Substitutions in a nanobody against a CopY family regulator

A glutamate on one of the target's helices offers a negative charge in a binding site otherwise rich in arginines and tryptophans. The target is a CopY family transcriptional regulator from Actinomycetes, possibly just one domain of it, and the binder is a nanobody. All structures and binding outcomes here were predicted by computation, and none came from an assay.

Target sequence: MRIRGFGELEAVVMDRIWSREPSSATTVREVFDGLAAERTIAYTTVMSTMDNLHTKGWLARERAGKAYRYWPTLSREEHSARLMREALDGGGRPELVLHHFVEQMGPAESRRLRDVLRGLARRSEKS

Starting nanobody: EVQLVESGGGLVQAGGSLRLSCVASGITYGLYAEAWYRQPPGNERDWVATIRSDKTRIADSVKGRFTVSRDNAKNTLYLQMNSLEPEDTATYYCWDIFNQIWGQGTLVTVSS

In silico complex, binder last:
């Protein structure tokens, strides 16, 4: 699986971490054990990948005894929203981009968007 | 072109307090997901705190002593550091997660 903004192995690691419960932390060992069940990979390769993701700010970490525990700084949905914003910023006139985006929605998706927008408007009025 | 500039670092005695600021420029839709990291001398850069929307997470090593906040009207991220200890000595960096941009850092030195 390839995720925009990540190398191939970074994408695989992030997908595995994001598939865990939100805010749960994981270790290099846990990620390695899962990946090694499906592919040939060295422990040190998984460790360096997770260290790189931490250095790039995609993972936070903290020591717990002898090992680091890692968790994502953004949820999968927050990362996807970043990609949508990048497309909006670089895609020409934002109102036209949004117009075409909405036109491509089916009825269920369009209704979901309206519900989201109504919910956000209510929160702004109560705040 | 998003830019982040940290300030507020300096020399402080153990037990003291500092407030770091990170001012963002070139952002058109406000701050949303930011973090503080720190790099002690001769060591790796490590996570300190994250703020996303209205949610924060603080590293256990500084929980109760550090708090993170944001003023979107000023495009500014803050790190309030209380009860400083010599091990808090580091260059502190702000990080905007969405734009993938680091600040240049501000040095905090805590003397015993």
């Amino acid at each position: 699986m390839r995720i925009r903004g990540f190398g191939e192995l970074e994408a695989v690691v992030m997908d595995r971490i994001w598939s865990r419960e939100p805010s749960s932390a994981t270790t290099v060992r846990e990620v390695f054990d899962g990946l090694a069940a499906e592919r040939t990979i060295a422990y040190t390769t998984v460790m360096s990948t997770m260290d790189n993701l931490h250095t790039k700010g995609w993972l936070a970490r903290e020591r717990a005894g002898k090992a680091y525990r890692y968790w994502p700084t953004l949820s999968r949905e927050e990362h996807s929203a970043r990609l949508m914003r990048e497309a909006l910023d670089g895609g020409g006139r934002p109102e036209l981009v949004l117009h075409h985006f909405v036109e491509q929605m089916g009825p269920a998706e369009s209704r979901r968007l309206r519900d989201v927008l109504r919910g956000l408007a209510r929160r702004s009025e109560k705040s | 072109e998003v830019q982040l500039v940290e300030s507020g670092g300096g020399l402080v005695q153990a037990g003291g307090s500092l407030r770091l600021s990170c001012v963002a420029s070139g952002i058109t839709y406000g701050l949303y997901a930011e973090a503080w990291y720190r790099q002690p001398p001769g060591n790796e850069r490590d996570w300190v705190a994250t703020i996303r929307s209205d949610k924060t997470r603080i590293a256990d090593s500084v929980k109760g002593r550090f708090t993170v906040s944001r003023d979107n009207a000023k495009n500014t991220l803050y790190l309030q550091m209380n009860s400083l200890e010599p091990e808090d000595t580091a260059t502190y960096y702000c990080w905007d997660i969405f734009n993938q941009i680091w600040g240049q850092g501000t040095l905090v030195t805590v003397s015993s």

Numbering runs sequentially along each chain, with no antibody scheme. That glutamate is target Glu78, initially met by binder Tyr32 and Arg52. Beside it lay a loop bearing Thr73 and Leu74, and farther off were strands bearing Arg61, Glu62 and Trp71. Each trial made one substitution in the best design so far and was judged against that design.

Trial 1. Q100R replaced a CDR3 glutamine that rested against target Trp58. Under Q100R, predicted affinity went up, and the substitution was carried forward. Arg100 kept the Trp58 contact and added a hydrogen bond to the backbone of target Lys56. That bond probably outweighed both the nearby positive charge of target Arg82 and some packing lost by binder Trp47 and Trp95.

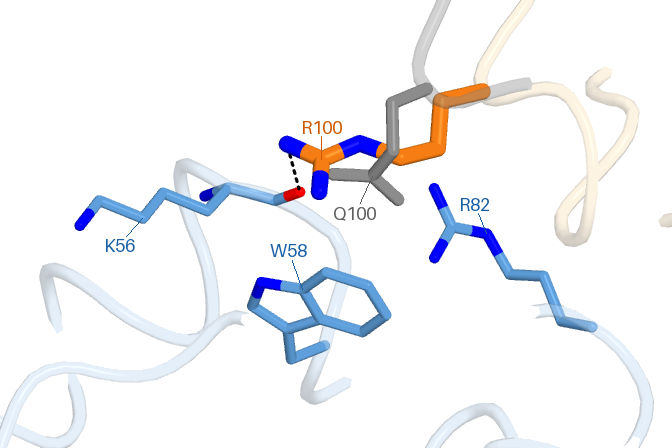
Q100R beside target Lys56, Trp58 and Arg82, with the old side chain gray, the new one orange and target residues blue. Only one of the repeated predictions is pictured each time, with dashes for its possible hydrogen bonds; the text counts only contacts that most of the models share.

Trial 2. A59P changed a CDR2 alanine that only grazed target Glu62. With proline introduced, binding was predicted to weaken sharply, so Ala59 stayed. No reliable binding arrangement emerged. Proline may have distorted the backbone just ahead of binder Asp60, whose own backbone bonded to Glu62.

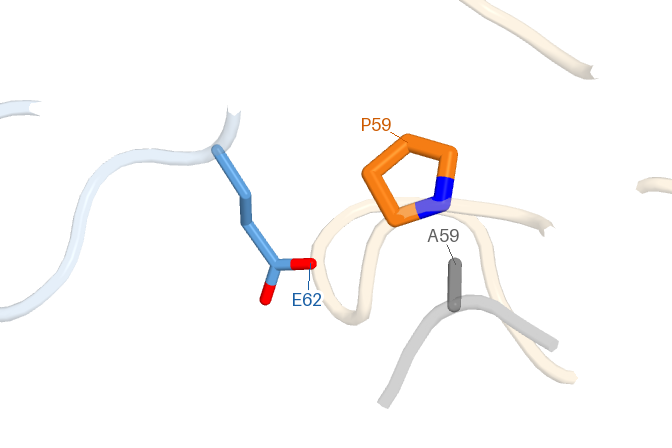
A59P beside target Glu62.

Trial 3. A59I put a branched side chain at the same lightly touching position. The prediction flagged an affinity loss, and A59I was dropped. Ile59 packed against target Glu62, but binder Trp47 lost its contact there. Binder Tyr37 and Asp46 made new contacts with target His54, and Asp46 with Arg61, suggesting that the extra bulk rearranged the interface without improving it.

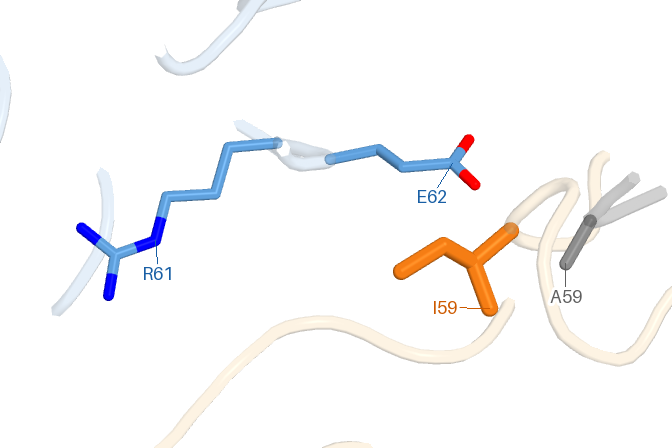
A59I beside target Arg61 and Glu62.

Trial 4. F98G removed a CDR3 ring that lay against target Leu74, Arg82 and Arg85, at a residue whose backbone also bonded to Arg82. Carrying F98G, the binder was severely impaired in modelled binding, and Phe98 was retained. The complex could not be placed with confidence. Glycine presumably left the surface uncovered and loosened the loop.

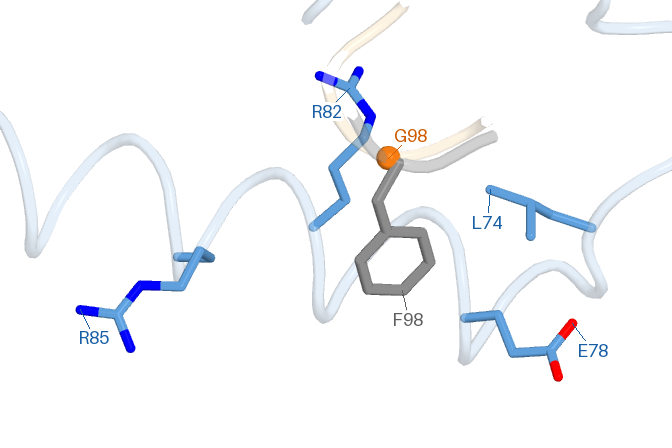
F98G beside target Leu74, Glu78, Arg82 and Arg85.

Trial 5. Y32F took the hydroxyl off a CDR1 tyrosine that packed against target Glu78 and hydrogen-bonded to it. All told, the variant was predicted to bind more weakly and was set aside. Phe32 kept the packing but could not form the bond, the likely cause of the loss.

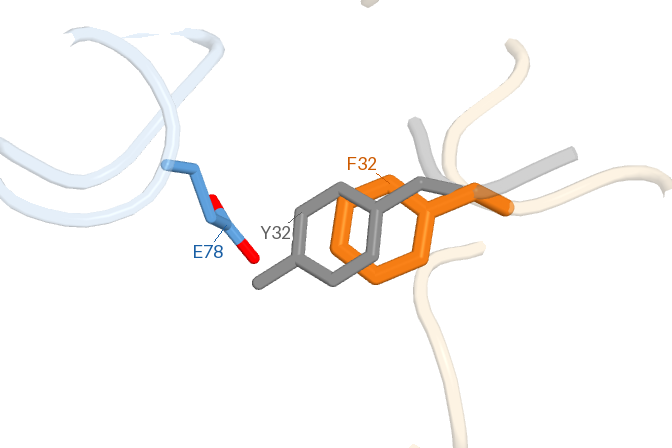
Y32F beside target Glu78.

Trial 6. R52K swapped a CDR2 arginine that formed a salt bridge with target Glu78, bonded to the Thr73 backbone and touched Leu74. Under R52K, computed affinity rose, making Q100R/R52K the best design so far. Lys52 kept both polar interactions and gave up the Leu74 contact. Its slimmer tip may have fitted better between loop and helix, though no added contact explained the gain.

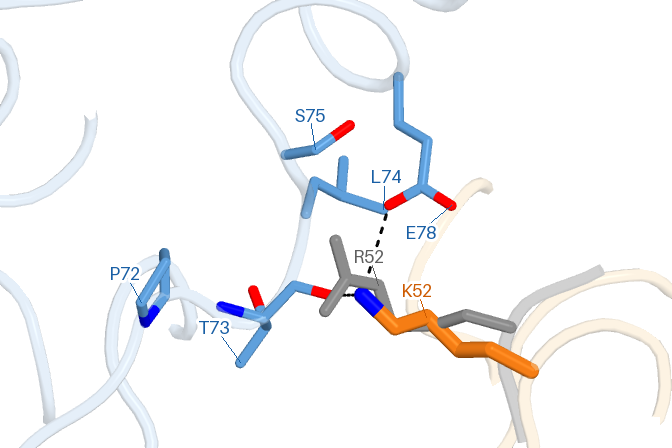
R52K beside target Pro72, Thr73, Leu74, Ser75 and Glu78.

Trial 7. I97R put a charge in place of a CDR3 isoleucine that sat on target Thr73 and Leu74. Once it was introduced, predicted binding weakened, and Ile97 stayed. Arg97 kept that packing and reached both Glu78 and the Thr73 backbone. However, binder Lys52 lost its bond to Thr73 and Phe98 lost contact with Leu74, so the arginine seems to have competed with its neighbors.

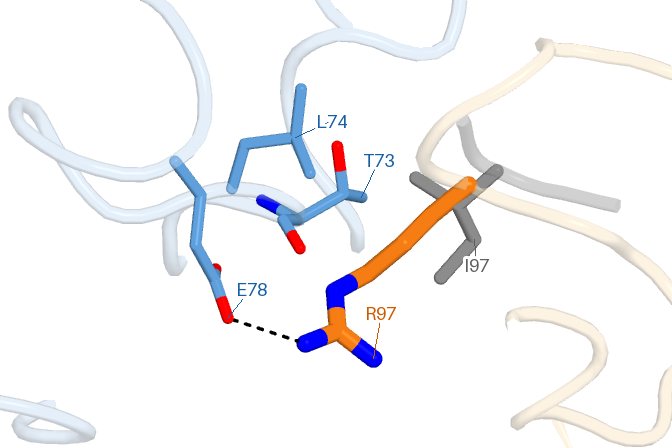
I97R beside target Thr73, Leu74 and Glu78.

Trial 8. I97M offered a flexible, uncharged replacement for the same isoleucine on target Thr73 and Leu74. It was flagged for a predicted drop in affinity and was not kept. Met97 covered both residues and binder Trp47 gained contact with target Ala60, but binder Tyr32 lost its bond to Glu78. As with arginine, a longer side chain may have unsettled the surrounding contacts.

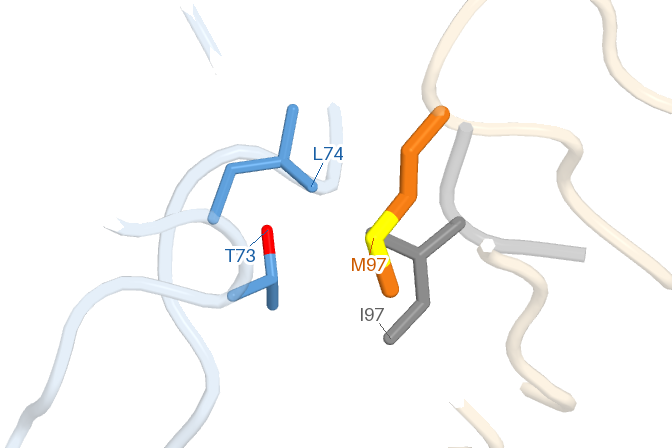
I97M beside target Thr73 and Leu74.

Trial 9. A59L enlarged the alanine at the edge of target Glu62. Carrying it, the binder was expected to bind less well, so leucine was discarded. Leu59 packed on Glu62, while binder Tyr37 and Asp46 picked up target His54 and Tyr37 bonded to the target's Leu59 backbone. Meanwhile binder Tyr32 lost its bond to Glu78, hinting that bulk here was felt across the interface.

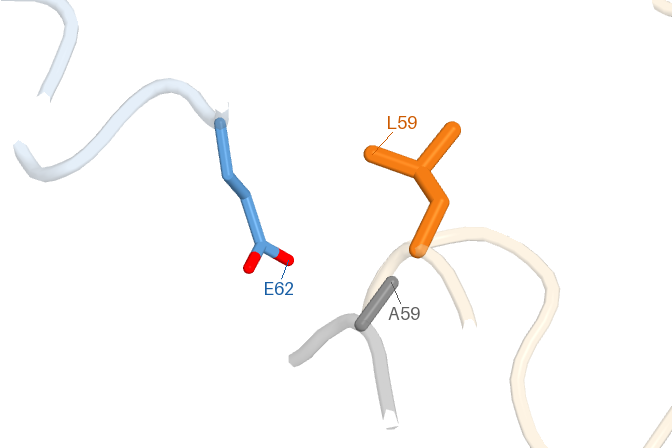
A59L beside target Glu62.

Trial 10. A59I was tried again, now alongside Lys52, with Ala59 still just brushing target Glu62. All told, this variant was predicted to bind much more weakly and was rejected. Ile59 packed on Glu62, but the nanobody shifted on the target. Binder Asp46 and Trp47 gained contacts while the Tyr32 bond to Glu78 broke, apparently a poor trade.

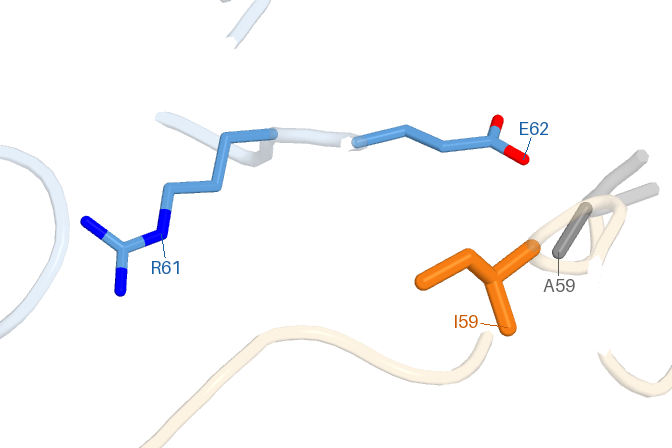
A59I, in the Lys52 background, beside target Arg61 and Glu62.

Trial 11. K52H replaced the lysine that linked target Glu78 and the Thr73 backbone. Under K52H, predicted affinity held about steady, and Lys52 remained. His52 made a hydrogen bond to Glu78, without the salt bridge or the Thr73 bond. A polar partner for the glutamate may therefore have mattered more than a full charge.

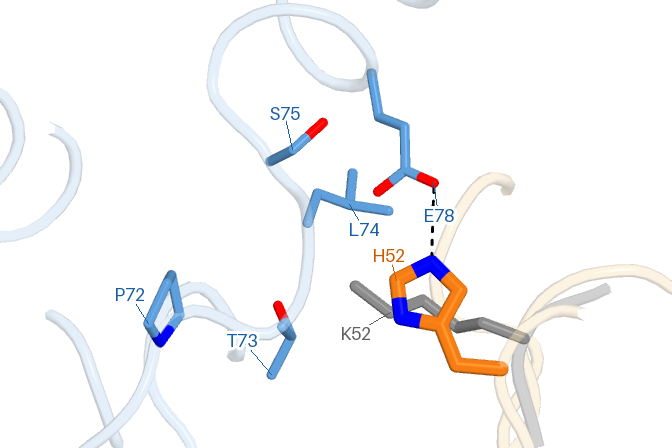
K52H beside target Pro72, Thr73, Leu74, Ser75 and Glu78.

Trial 12. F98G was repeated in the Lys52 background, where Phe98 covered target Leu74, Ala81 and Arg82. With glycine introduced, modelled binding fell steeply, and the substitution was dropped. Again there was no dependable arrangement of the complex, consistent with this patch needing a side chain to cover it.

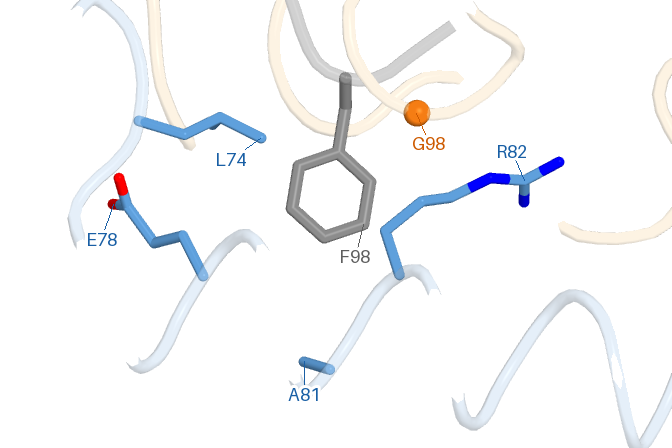
F98G, in the Lys52 background, beside target Leu74, Glu78, Ala81 and Arg82.

Trial 13. R57L changed a CDR2 arginine that lay against target Trp71. The prediction flagged lower affinity, so Arg57 stayed. Leu57 scarcely reached the tryptophan. Arginine's length, and perhaps the attraction between its charge and the aromatic ring, probably suited this spot better.

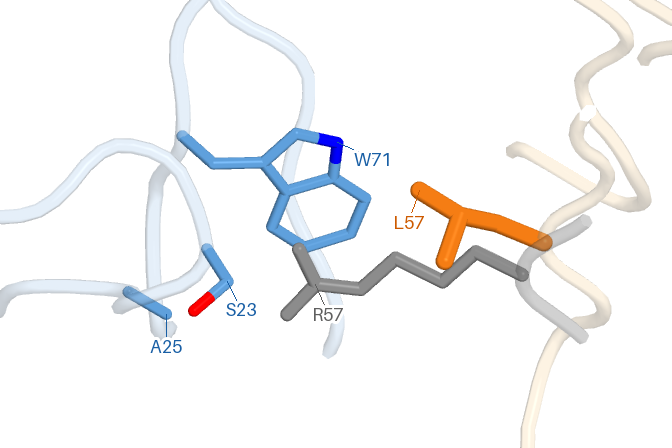
R57L beside target Ser23, Ala25 and Trp71.

Trial 14. A59N gave a polar side chain to the position skimming target Glu62. Carrying A59N, the binder was greatly impaired in predicted binding, and alanine was kept. Asn59 made only glancing contact with target Arg61 and Glu62, and binder Glu44 lost its salt bridge to Arg61. Since polar and hydrophobic replacements both fared badly, limited room seemed the likeliest explanation.

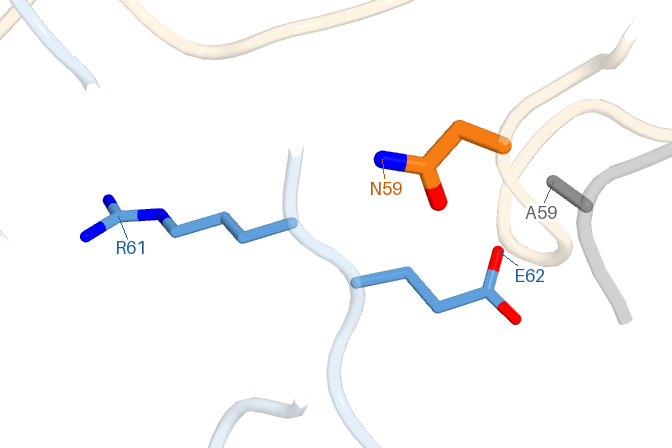
A59N beside target Arg61 and Glu62.

Trial 15. F98L put an aliphatic side chain in place of the ring on target Leu74, Ala81 and Arg82. All told, the variant was predicted to bind about as well, and Phe98 stayed. Leu98 lost Ala81 but kept the other packing and the backbone bond to Arg82. Hydrophobic bulk appeared to be enough, with no need for an aromatic ring.

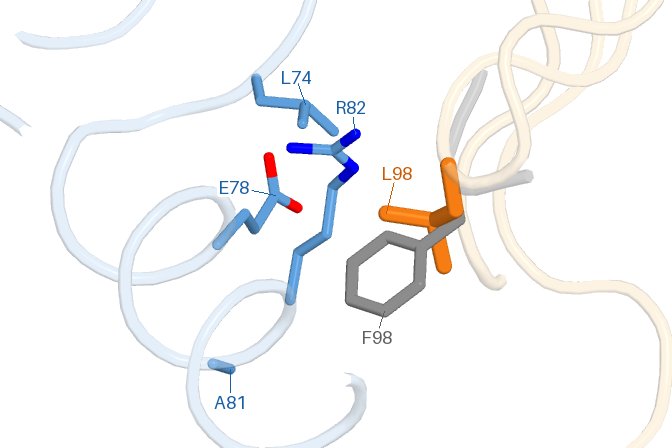
F98L beside target Leu74, Glu78, Ala81 and Arg82.

Trial 16. K52I exchanged the lysine bonded to target Glu78 and Thr73 for a branched hydrocarbon. Under K52I, computed affinity went far down, and it was not adopted. No trustworthy binding arrangement was found. Unlike arginine, lysine and histidine, isoleucine cannot hydrogen-bond through its side chain, which probably left Glu78 short of a partner.

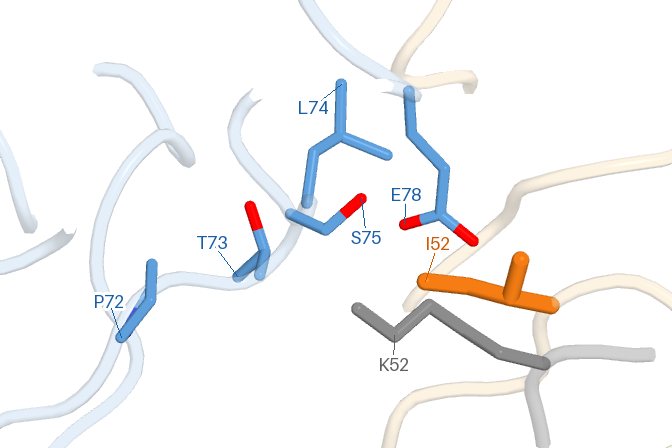
K52I beside target Pro72, Thr73, Leu74, Ser75 and Glu78.

Trial 17. G30R replaced a CDR1 glycine that had no consistent contact with the target. With it introduced, binding was predicted to improve, and G30R was kept. Arg30 made no consistent contact either, and binder Phe98 lost its packing on target Leu74. The contacts did not explain the gain, though an effect on loop shape was possible.

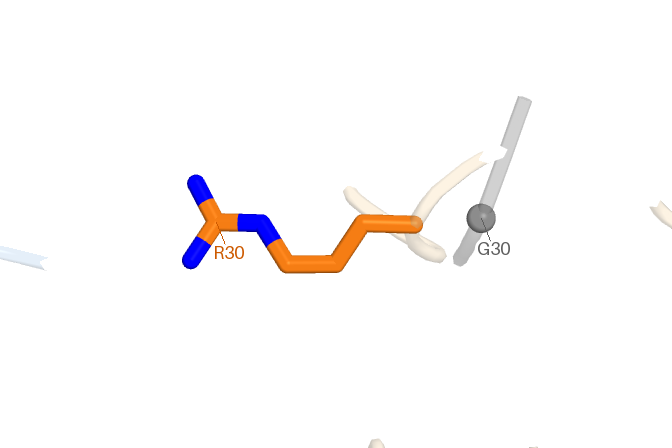
G30R, with no target residue close enough to be drawn.

The best design overall was G30R/R52K/Q100R. It was predicted to bind far better than the starting nanobody, with moderate confidence in the modelled interface.

Final sequence: EVQLVESGGGLVQAGGSLRLSCVASGITYRLYAEAWYRQPPGNERDWVATIKSDKTRIADSVKGRFTVSRDNAKNTLYLQMNSLEPEDTATYYCWDIFNRIWGQGTLVTVSS

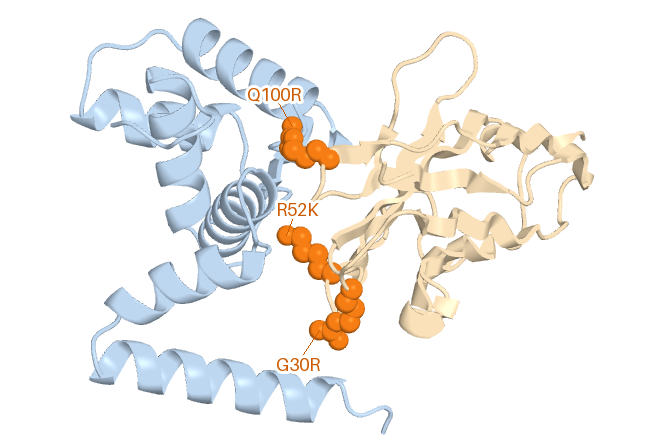
The whole final complex, with the target pale blue, the binder pale orange and side chains that differ from the start as orange spheres.

For this target, the predictions favored two polar partners for Glu78: a tyrosine with its hydroxyl at binder position 32, and a hydrogen-bond donor at 52, where lysine did better than arginine and histidine about matched lysine. Next to these, they favored isoleucine at 97 over target Thr73 and Leu74, and phenylalanine or leucine at 98 against the helix bearing Arg82. Arginine was preferred at 57, against target Trp71, and at 100, against Trp58 and the Lys56 backbone. It also helped at 30, for unclear reasons. Binder Glu44, Trp47 and Asp60 held the target's strands in the final model, but were never varied.

The predictions argued against glycine at 98, a hydrophobic residue at 52, a longer side chain at 97, and every tested replacement for the small alanine at 59. Several losing variants added contacts while breaking existing ones, so new contacts were best weighed against what they cost, particularly around target Glu78.